Client: Which surface does my binder cover? The target is an SMP-30/gluconolactonase/LRE family protein from Neobacillus, possibly one domain of it.

Target: MTRERTTIVDSYDGKPLNGLNDLIFDQSGGLYFTEPMGSSATKPVGRVFYLPPNNREPILFLEGIAYPNGIAISANGQRVYISEFATNRIISVPSKEAKDARETPFCLRSI

Starting 68-residue minibinder: MRIFRDGIELSREGDEYVIRQIVDGRLYEQRYPVYATDGEEVDIEDAFRVLRPDIELFVRLEQEKRRQ

Computed backbone of the complex, before any changes:
Amino acid sequence: MTRERTTIVDSYDGKPLNGLNDLIFDQSGGLYFTEPMGSSATKPVGRVFYLPPNNREPILFLEGIAYPNGIAISANGQRVYISEFATNRIISVPSKEAKDARETPFCLRSI
Amino acid sequence: MRIFRDGIELSREGDEYVIRQIVDGRLYEQRYPVYATDGEEVDIEDAFRVLRPDIELFVRLEQEKRRQ
Repeated sequence: MTRERTTIVDSYDGKPLNGLNDLIFDQSGGLYFTEPMGSSATKPVGRVFYLPPNNREPILFLEGIAYPNGIAISANGQRVYISEFATNRIISVPSKEAKDARETPFCLRSI
Repeated sequence: MRIFRDGIELSREGDEYVIRQIVDGRLYEQRYPVYATDGEEVDIEDAFRVLRPDIELFVRLEQEKRRQ
């Protein structure tokens, strides 16, 4: 992917996506991307979307974020990190892959 | 633990990642607590990658503010 704008996804739920900020591919070829939407600490309407490989419809992954800016994935693919610029924090949540595995749960920690 | 990269120092101090850099002769510091839904740690290399856009945005905004 180049730095030039190429339209991969431009809408969600029938509405245009606006102000996408950062993106990253997971090992399966799925795509996470951030949408700040002019959010702030008092108006935390920022979102993160996931576009599965071989799919044209993004899934809402995370919402209620005050200016989601940077995004990264852990080396083992189990965590997604988002920088929340308006509050200066790193948010860490399980990846879509990890969440799907949890729908067939087992104990992840024995300690 | 800390890393230096591209004129930026990233270090872990307690429950925060701390960014330090000098821009136009001024030392700037940003502090980023980690919020993990299950208490997992964030590796320092991962922290640098996710914070890079914030570091760049902060510098741009500070430079614009000083030009006013």

Consultant: It covers several target strands and nearby loops. The binder's fourth strand and the following loop run along target Asn88 to Ser92, while its helix lies across target Asn69 to Ile73, Tyr81, Ser83 and Phe85. All structures and binding effects here are computed, and none is measured.

Client: Taking the start as the current lead, does binding survive the binder substitution Asp54→Ile intact?

Consultant: No, it is predicted to weaken sharply. Binder Asp54, on the helix, hydrogen-bonds to target Asn69 and Ser83, which isoleucine's side chain cannot do. That probably matters, though the variant's placement is too uncertain to read contacts from.

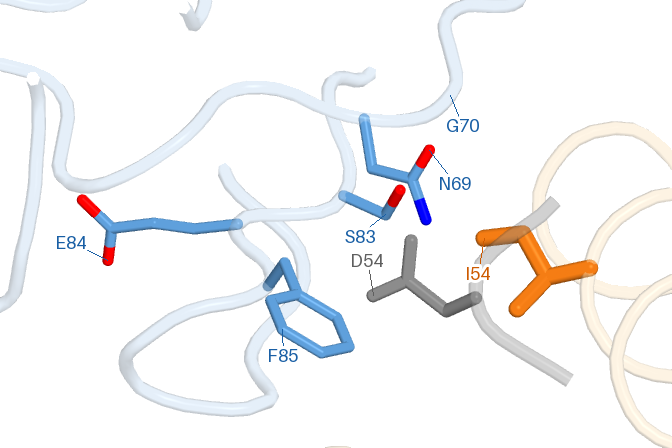
Binder Asp54→Ile near target Asn69, Ser83 and Phe85, with the old side chain gray, the new one orange and target residues blue. These views use one predicted model apiece and draw its polar contacts as dashes; some don't hold up in repeat predictions, and the text doesn't count them.

Client: Is the Ala47→Leu variant a stronger binder than the current lead?

Consultant: No, it is predicted to be weaker. On the helix, alanine only grazes target Ile90. Leucine rests against it, but binder Val50 loses target Ala72, so the bulk may disturb how the helix sits.

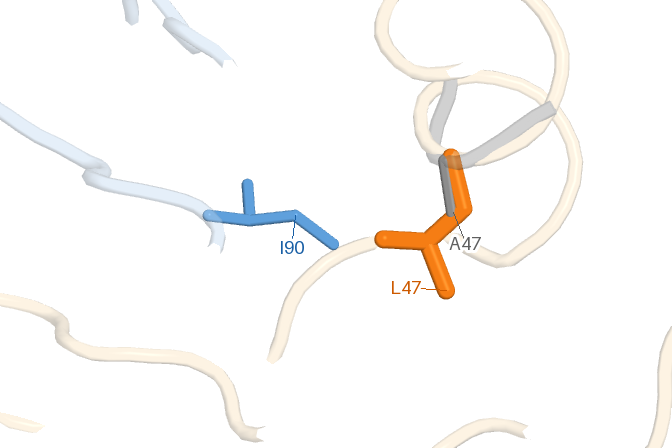
Binder Ala47→Leu beside target Ile90.

Client: Rank Tyr17→Glu + Ala36→Arg + Ala47→Gln against the current lead.

Consultant: The lead is predicted to bind far more strongly. Binder positions 17, in the third strand, and 36, in the loop, go from faint contact to nothing lasting. Gln47 reaches target Ile90, but binder Pro33 loses its backbone hydrogen bond there, and Tyr32 leaves target Arg89 and Ile90. The strand seems to loosen, with no single substitution clearly responsible.

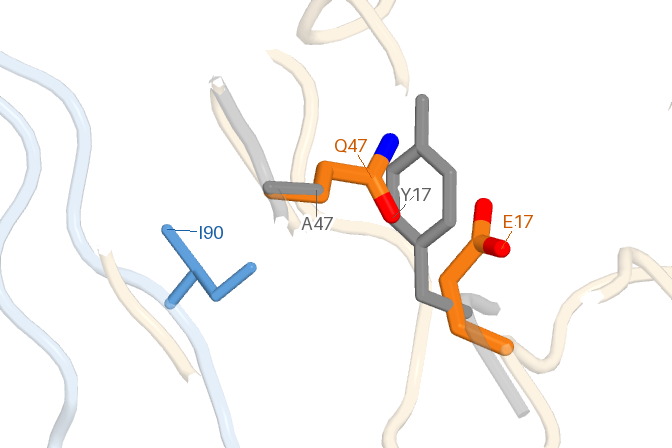
Binder Ala47→Gln and Tyr17→Glu with target Ile90.

Client: Would Tyr32→Leu be worth keeping?

Consultant: Yes, predicted binding improves greatly, making this the current lead. Leucine, on the fourth strand, keeps tyrosine's contacts with target Asn88 and Ile90 but releases Arg89. Binder Pro33 loses its backbone bond to target Ile90, while Arg31 gains one to target Asn88, and Ala36 and Thr37 settle against target Ile90 and Arg89. The smaller side chain may let strand and loop fit better.

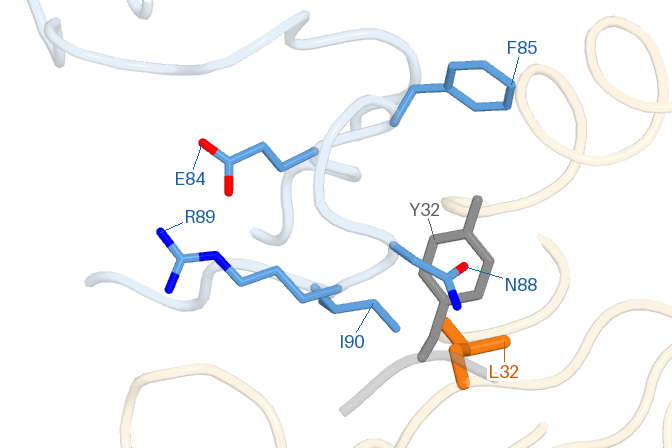
Binder Tyr32→Leu beside target Asn88, Arg89 and Ile90.

Client: I'm curious whether Arg31→Tyr + Val42→Arg + Val50→Tyr holds the target more firmly.

Consultant: No, far less firmly in the prediction, with no reliable placement. In the lead, binder Val42, in the loop, touches target Tyr81 and Ile90, and Val50 nestles among target Ile71, Ala72, Tyr81, Ser83 and Ile90. Larger residues may not fit, but their effects can't be separated from the change at 31.

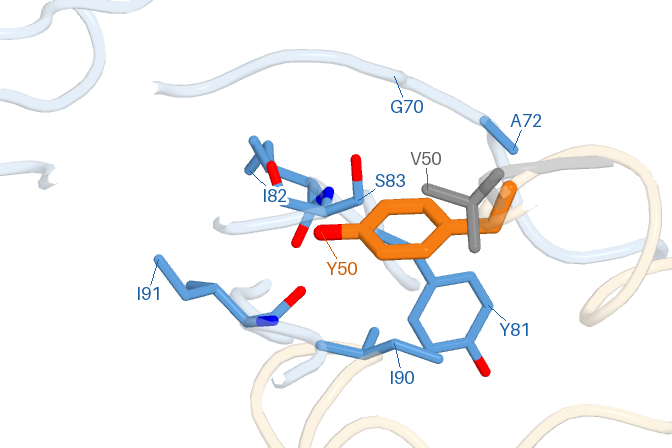
Binder Val50→Tyr, with the variant overlaid on the earlier design's pose, among target Ala72, Tyr81, Ser83 and Ile90.

Client: Does binding survive Leu32→Met + Leu51→Phe + Leu57→Met?

Consultant: No, the predicted loss is large. Binder Met32 gives up target Ile90 and only brushes Asn88. On the helix, Phe51 adds target Ser83 to its Ile90 contact, and Met57 stays on target Tyr67 and Phe85. Binder Arg49 and Pro53 lose hydrogen bonds to target Ile73 and Asn69, suggesting that both strand and helix are unsettled.

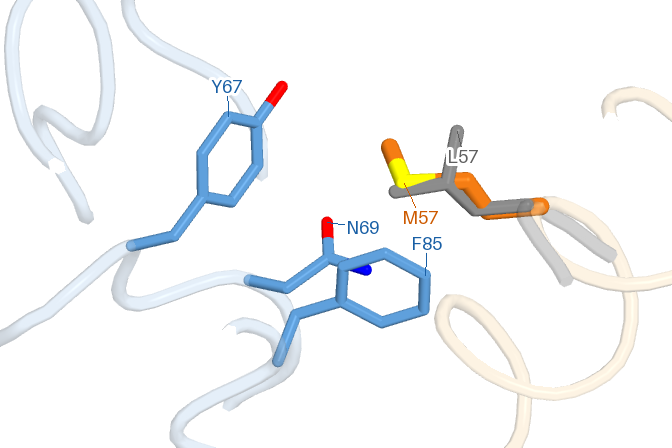
Binder Leu57→Met near target Tyr67, Asn69 and Phe85.

Client: Is Leu32→Tyr + Ala36→Phe + Asp46→Val stronger than the current lead?

Consultant: No, it is predicted to be equivalent, so the lead stays. Binder Tyr32 trades target Ile90 for Arg89, Phe36 moves from target Ile90 to Tyr81 and Ser92, and Val46, on the helix, touches Tyr81 as aspartate does. Binder Thr37 loses its hold on the target strand. Since tyrosine at 32 fares much worse in the starting design, the other substitutions may compensate.

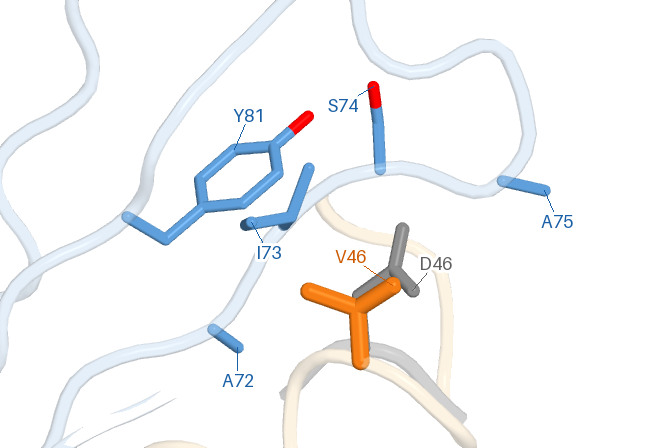
Binder Asp46→Val near target Ser74, Ala75 and Tyr81.

Client: Which binds more strongly, Ala36→Val + Val42→Met + Val50→Leu or the current lead?

Consultant: The lead, by a wide predicted margin. Binder Leu50 keeps valine's contacts and adds target Gly70, but Val36 and Met42 both lose target Ile90, as does Thr37's backbone bond. The combined bulk may lift the loop away.

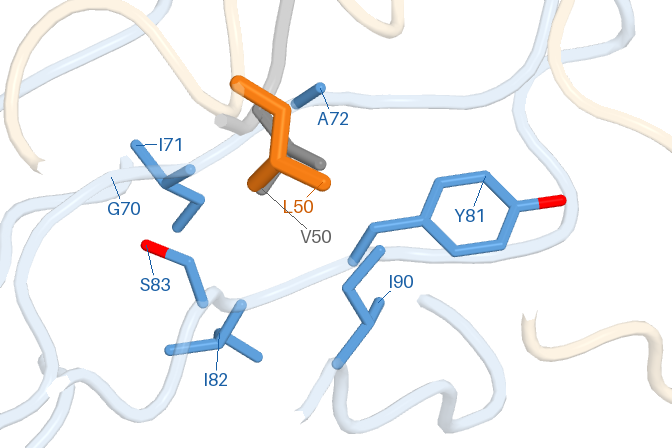
Binder Val50→Leu among target Gly70, Ala72, Tyr81, Ser83 and Ile90.

Client: If I adopt Gln30→Arg + Leu32→Thr + Val50→Ala, is it worth keeping?

Consultant: Yes, predicted binding improves, and this becomes the current lead. Where glutamine has no stable partner, binder Arg30 lies against target Phe85 and hydrogen-bonds to its backbone and to Asn88. Thr32 also bonds to target Asn88 while touching Arg89 and Ile90.

Ala50 sheds valine's packing but makes a backbone bond to target Ser83. Binder Arg49 exchanges its bond to target Ile73 for a salt bridge with Asp22 and bonds to the Leu23 and Ile71 backbones. Alanine may let the helix settle differently, but the three substitutions share the credit.

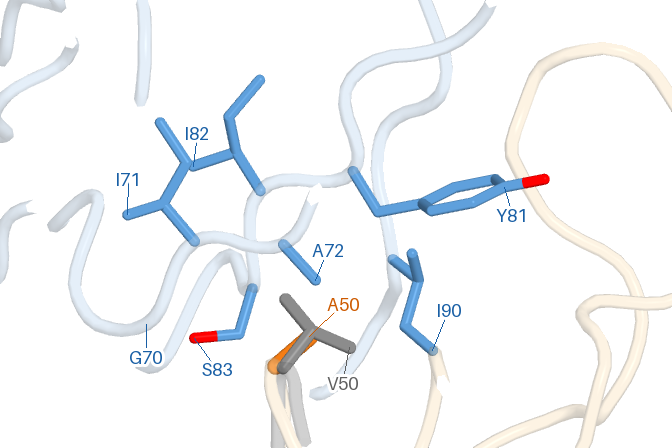
Binder Val50→Ala among target Ile71, Ala72, Tyr81, Ser83 and Ile90.

Client: Does Ala47→Tyr + Arg49→Tyr + Asp54→Asn leave the target more firmly bound?

Consultant: No, much less firmly, as modelled. Binder Tyr49 forfeits arginine's salt bridge and hydrogen bonds, hardly reaching target Ile71 and Ala72. Tyr47 presses on target Ile90, which binder Thr32 and Val42 lose. Asn54 still bonds to target Asn69 and Ser83, so I suspect the tyrosines, without being able to clear asparagine.

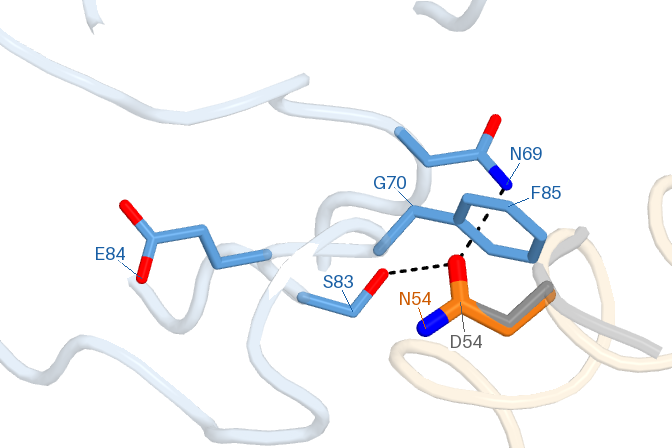
Binder Asp54→Asn near target Asn69, Ser83 and Phe85.

Client: Does binding survive Leu57→Arg intact?

Consultant: Yes, it is predicted to be intact, and the lead is unchanged. Arginine's long side chain covers target Tyr67 and Phe85 as leucine does. It adds a hydrogen bond to Tyr67, for no evident gain.

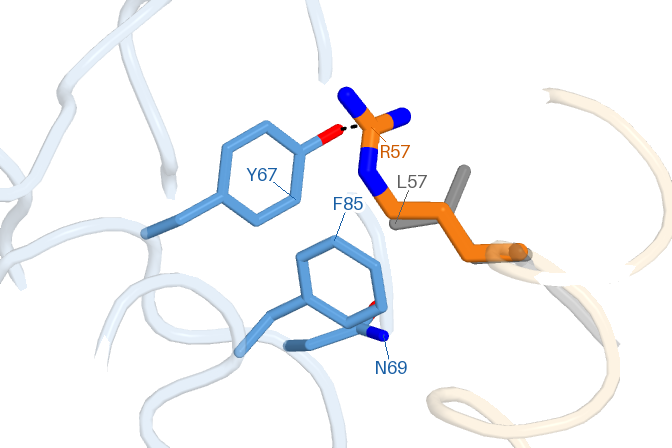
Binder Leu57→Arg beside target Tyr67 and Phe85.

Client: Is Pro33→Glu + Asp38→Asn + Phe58→Met a stronger binder?

Consultant: No, it is computed to be weaker. Unlike proline, binder Glu33 has a backbone NH, and it pairs with target Asn88 and Ile90, while binder Ala36 and Thr37 lose Ile90. In the loop, Asn38 reduces the salt bridge with target Arg79 to a hydrogen bond and leaves Ser92. Met58, on the helix, keeps target Phe85. The rearranged pairing may be less favorable.

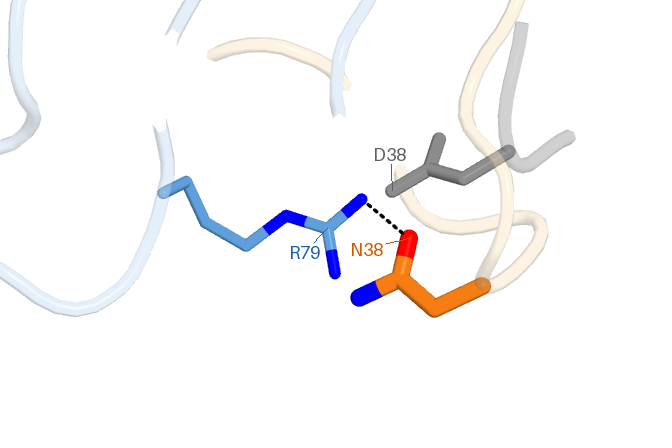
Binder Asp38→Asn near target Arg79, with the old binder overlaid on the new pose.

Client: Rank Asp38→Ser against the current lead.

Consultant: They look equivalent in the prediction, so this step isn't carried forward. Serine gives up the salt bridge but hydrogen-bonds to target Arg79 and Ser92. Binder Glu40 takes over the bridge to Arg79, which plausibly compensates.

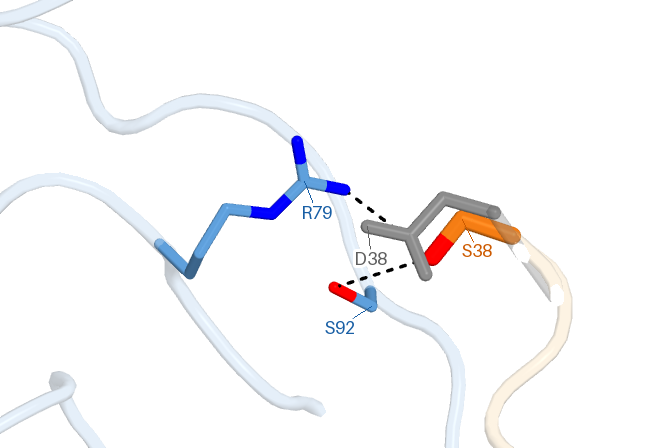
Binder Asp38→Ser beside target Arg79 and Ser92.

Client: Would Leu57→Val be worth keeping?

Consultant: Not especially, as predicted binding barely changes. The shorter valine retains target Phe85 and loses Tyr67, suggesting that the latter contact is dispensable.

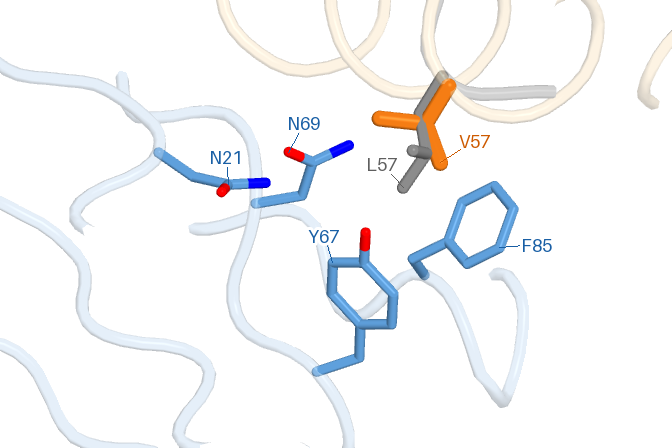
Binder Leu57→Val near target Tyr67 and Phe85.

Client: On this lead, does Asp54→Ile hold the target more firmly?

Consultant: No, far less firmly, by prediction. Isoleucine replaces the hydrogen bonds to target Asn69 and Ser83 with packing against Gly70, Ile71 and Ser83. The binder shifts, and its Arg30 loses target Phe85. Aspartate's bonds appear to position the helix in a way that nonpolar contact cannot.

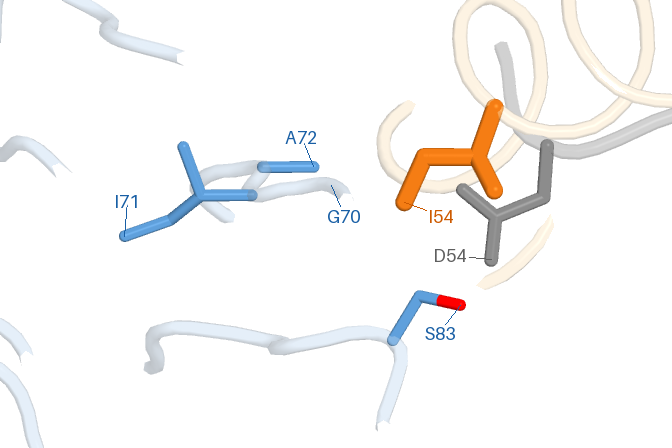
Binder Asp54→Ile near target Gly70, Ile71 and Ser83, with the old binder overlaid on the new pose.

Client: Does binding survive Arg31→Thr + Thr37→Lys + Ala50→Ser?

Consultant: No, it is predicted to fall steeply. Binder Thr31 loses the backbone bond to target Asn88. Lys37 keeps its pairing with target Ile90, but loses threonine's bond to Ser92 and brings positive charge near Arg89. Ser50 adds contact with target Tyr81, while binder Arg49 loses target Asp22. Repulsion and lost bonds could both contribute.

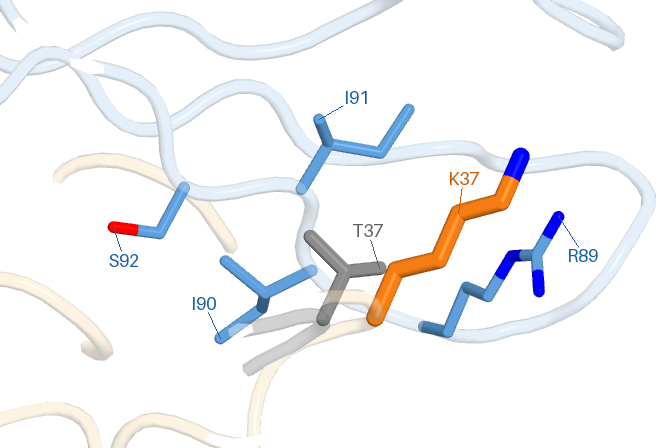
Binder Thr37→Lys along target Arg89, Ile90, Ile91 and Ser92.

Client: Is Leu51→Lys stronger than the current lead?

Consultant: No, it is predicted to be weaker. Lysine keeps leucine's contact with target Ile90 and adds a hydrogen bond to Ser83. However, binder Thr32 comes off target Arg89 and Ile90, and Arg49's salt bridge breaks. A charge probably sits poorly beside this hydrophobic spot.

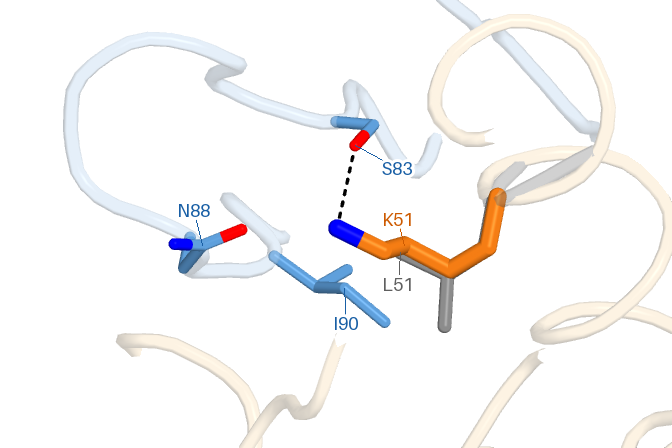
Binder Leu51→Lys near target Ser83, Asn88 and Ile90.

Client: Which design is best overall?

Consultant: The one carrying Gln30→Arg + Tyr32→Thr + Val50→Ala. It is predicted to bind far better than the start, with a confidently modelled interface.

Final sequence: MRIFRDGIELSREGDEYVIRQIVDGRLYERRTPVYATDGEEVDIEDAFRALRPDIELFVRLEQEKRRQ

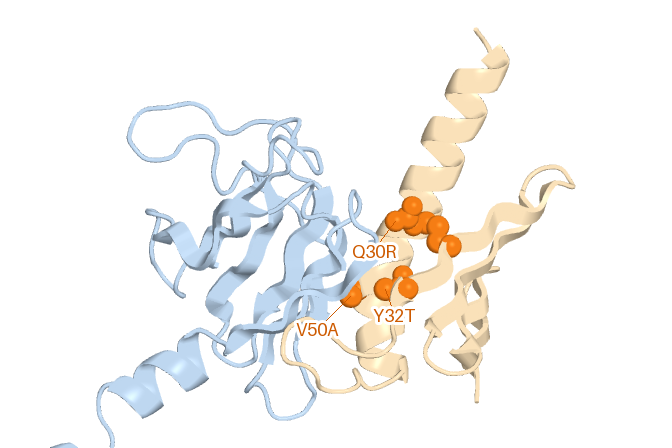
The final complex, with the target pale blue, the binder pale orange and side chains that differ from the start as orange spheres.

Client: What does this target want from a binder?

Consultant: The predictions favor a strand and loop fitted along target Asn88 to Ser92, with binder Arg30 reaching target Phe85, leucine or threonine at 32, and Thr37 pairing with target Ile90. On the helix, they favor Asp54 bonding to target Asn69 and Ser83, Arg49 facing target Asp22, small residues at 47 and 50, and nonpolar Leu51 against target Ile90. Support for binder positions 30, 37, 49 and 50 comes only from combined substitutions.

Binder position 57 tolerates leucine, valine or arginine over target Phe85, and 38 accepts aspartate or serine facing target Arg79. The predictions argue against isoleucine at binder 54, extra bulk at 47 and lysine at 51, and more tentatively against large residues at 42 and 50 or positive charge at 37.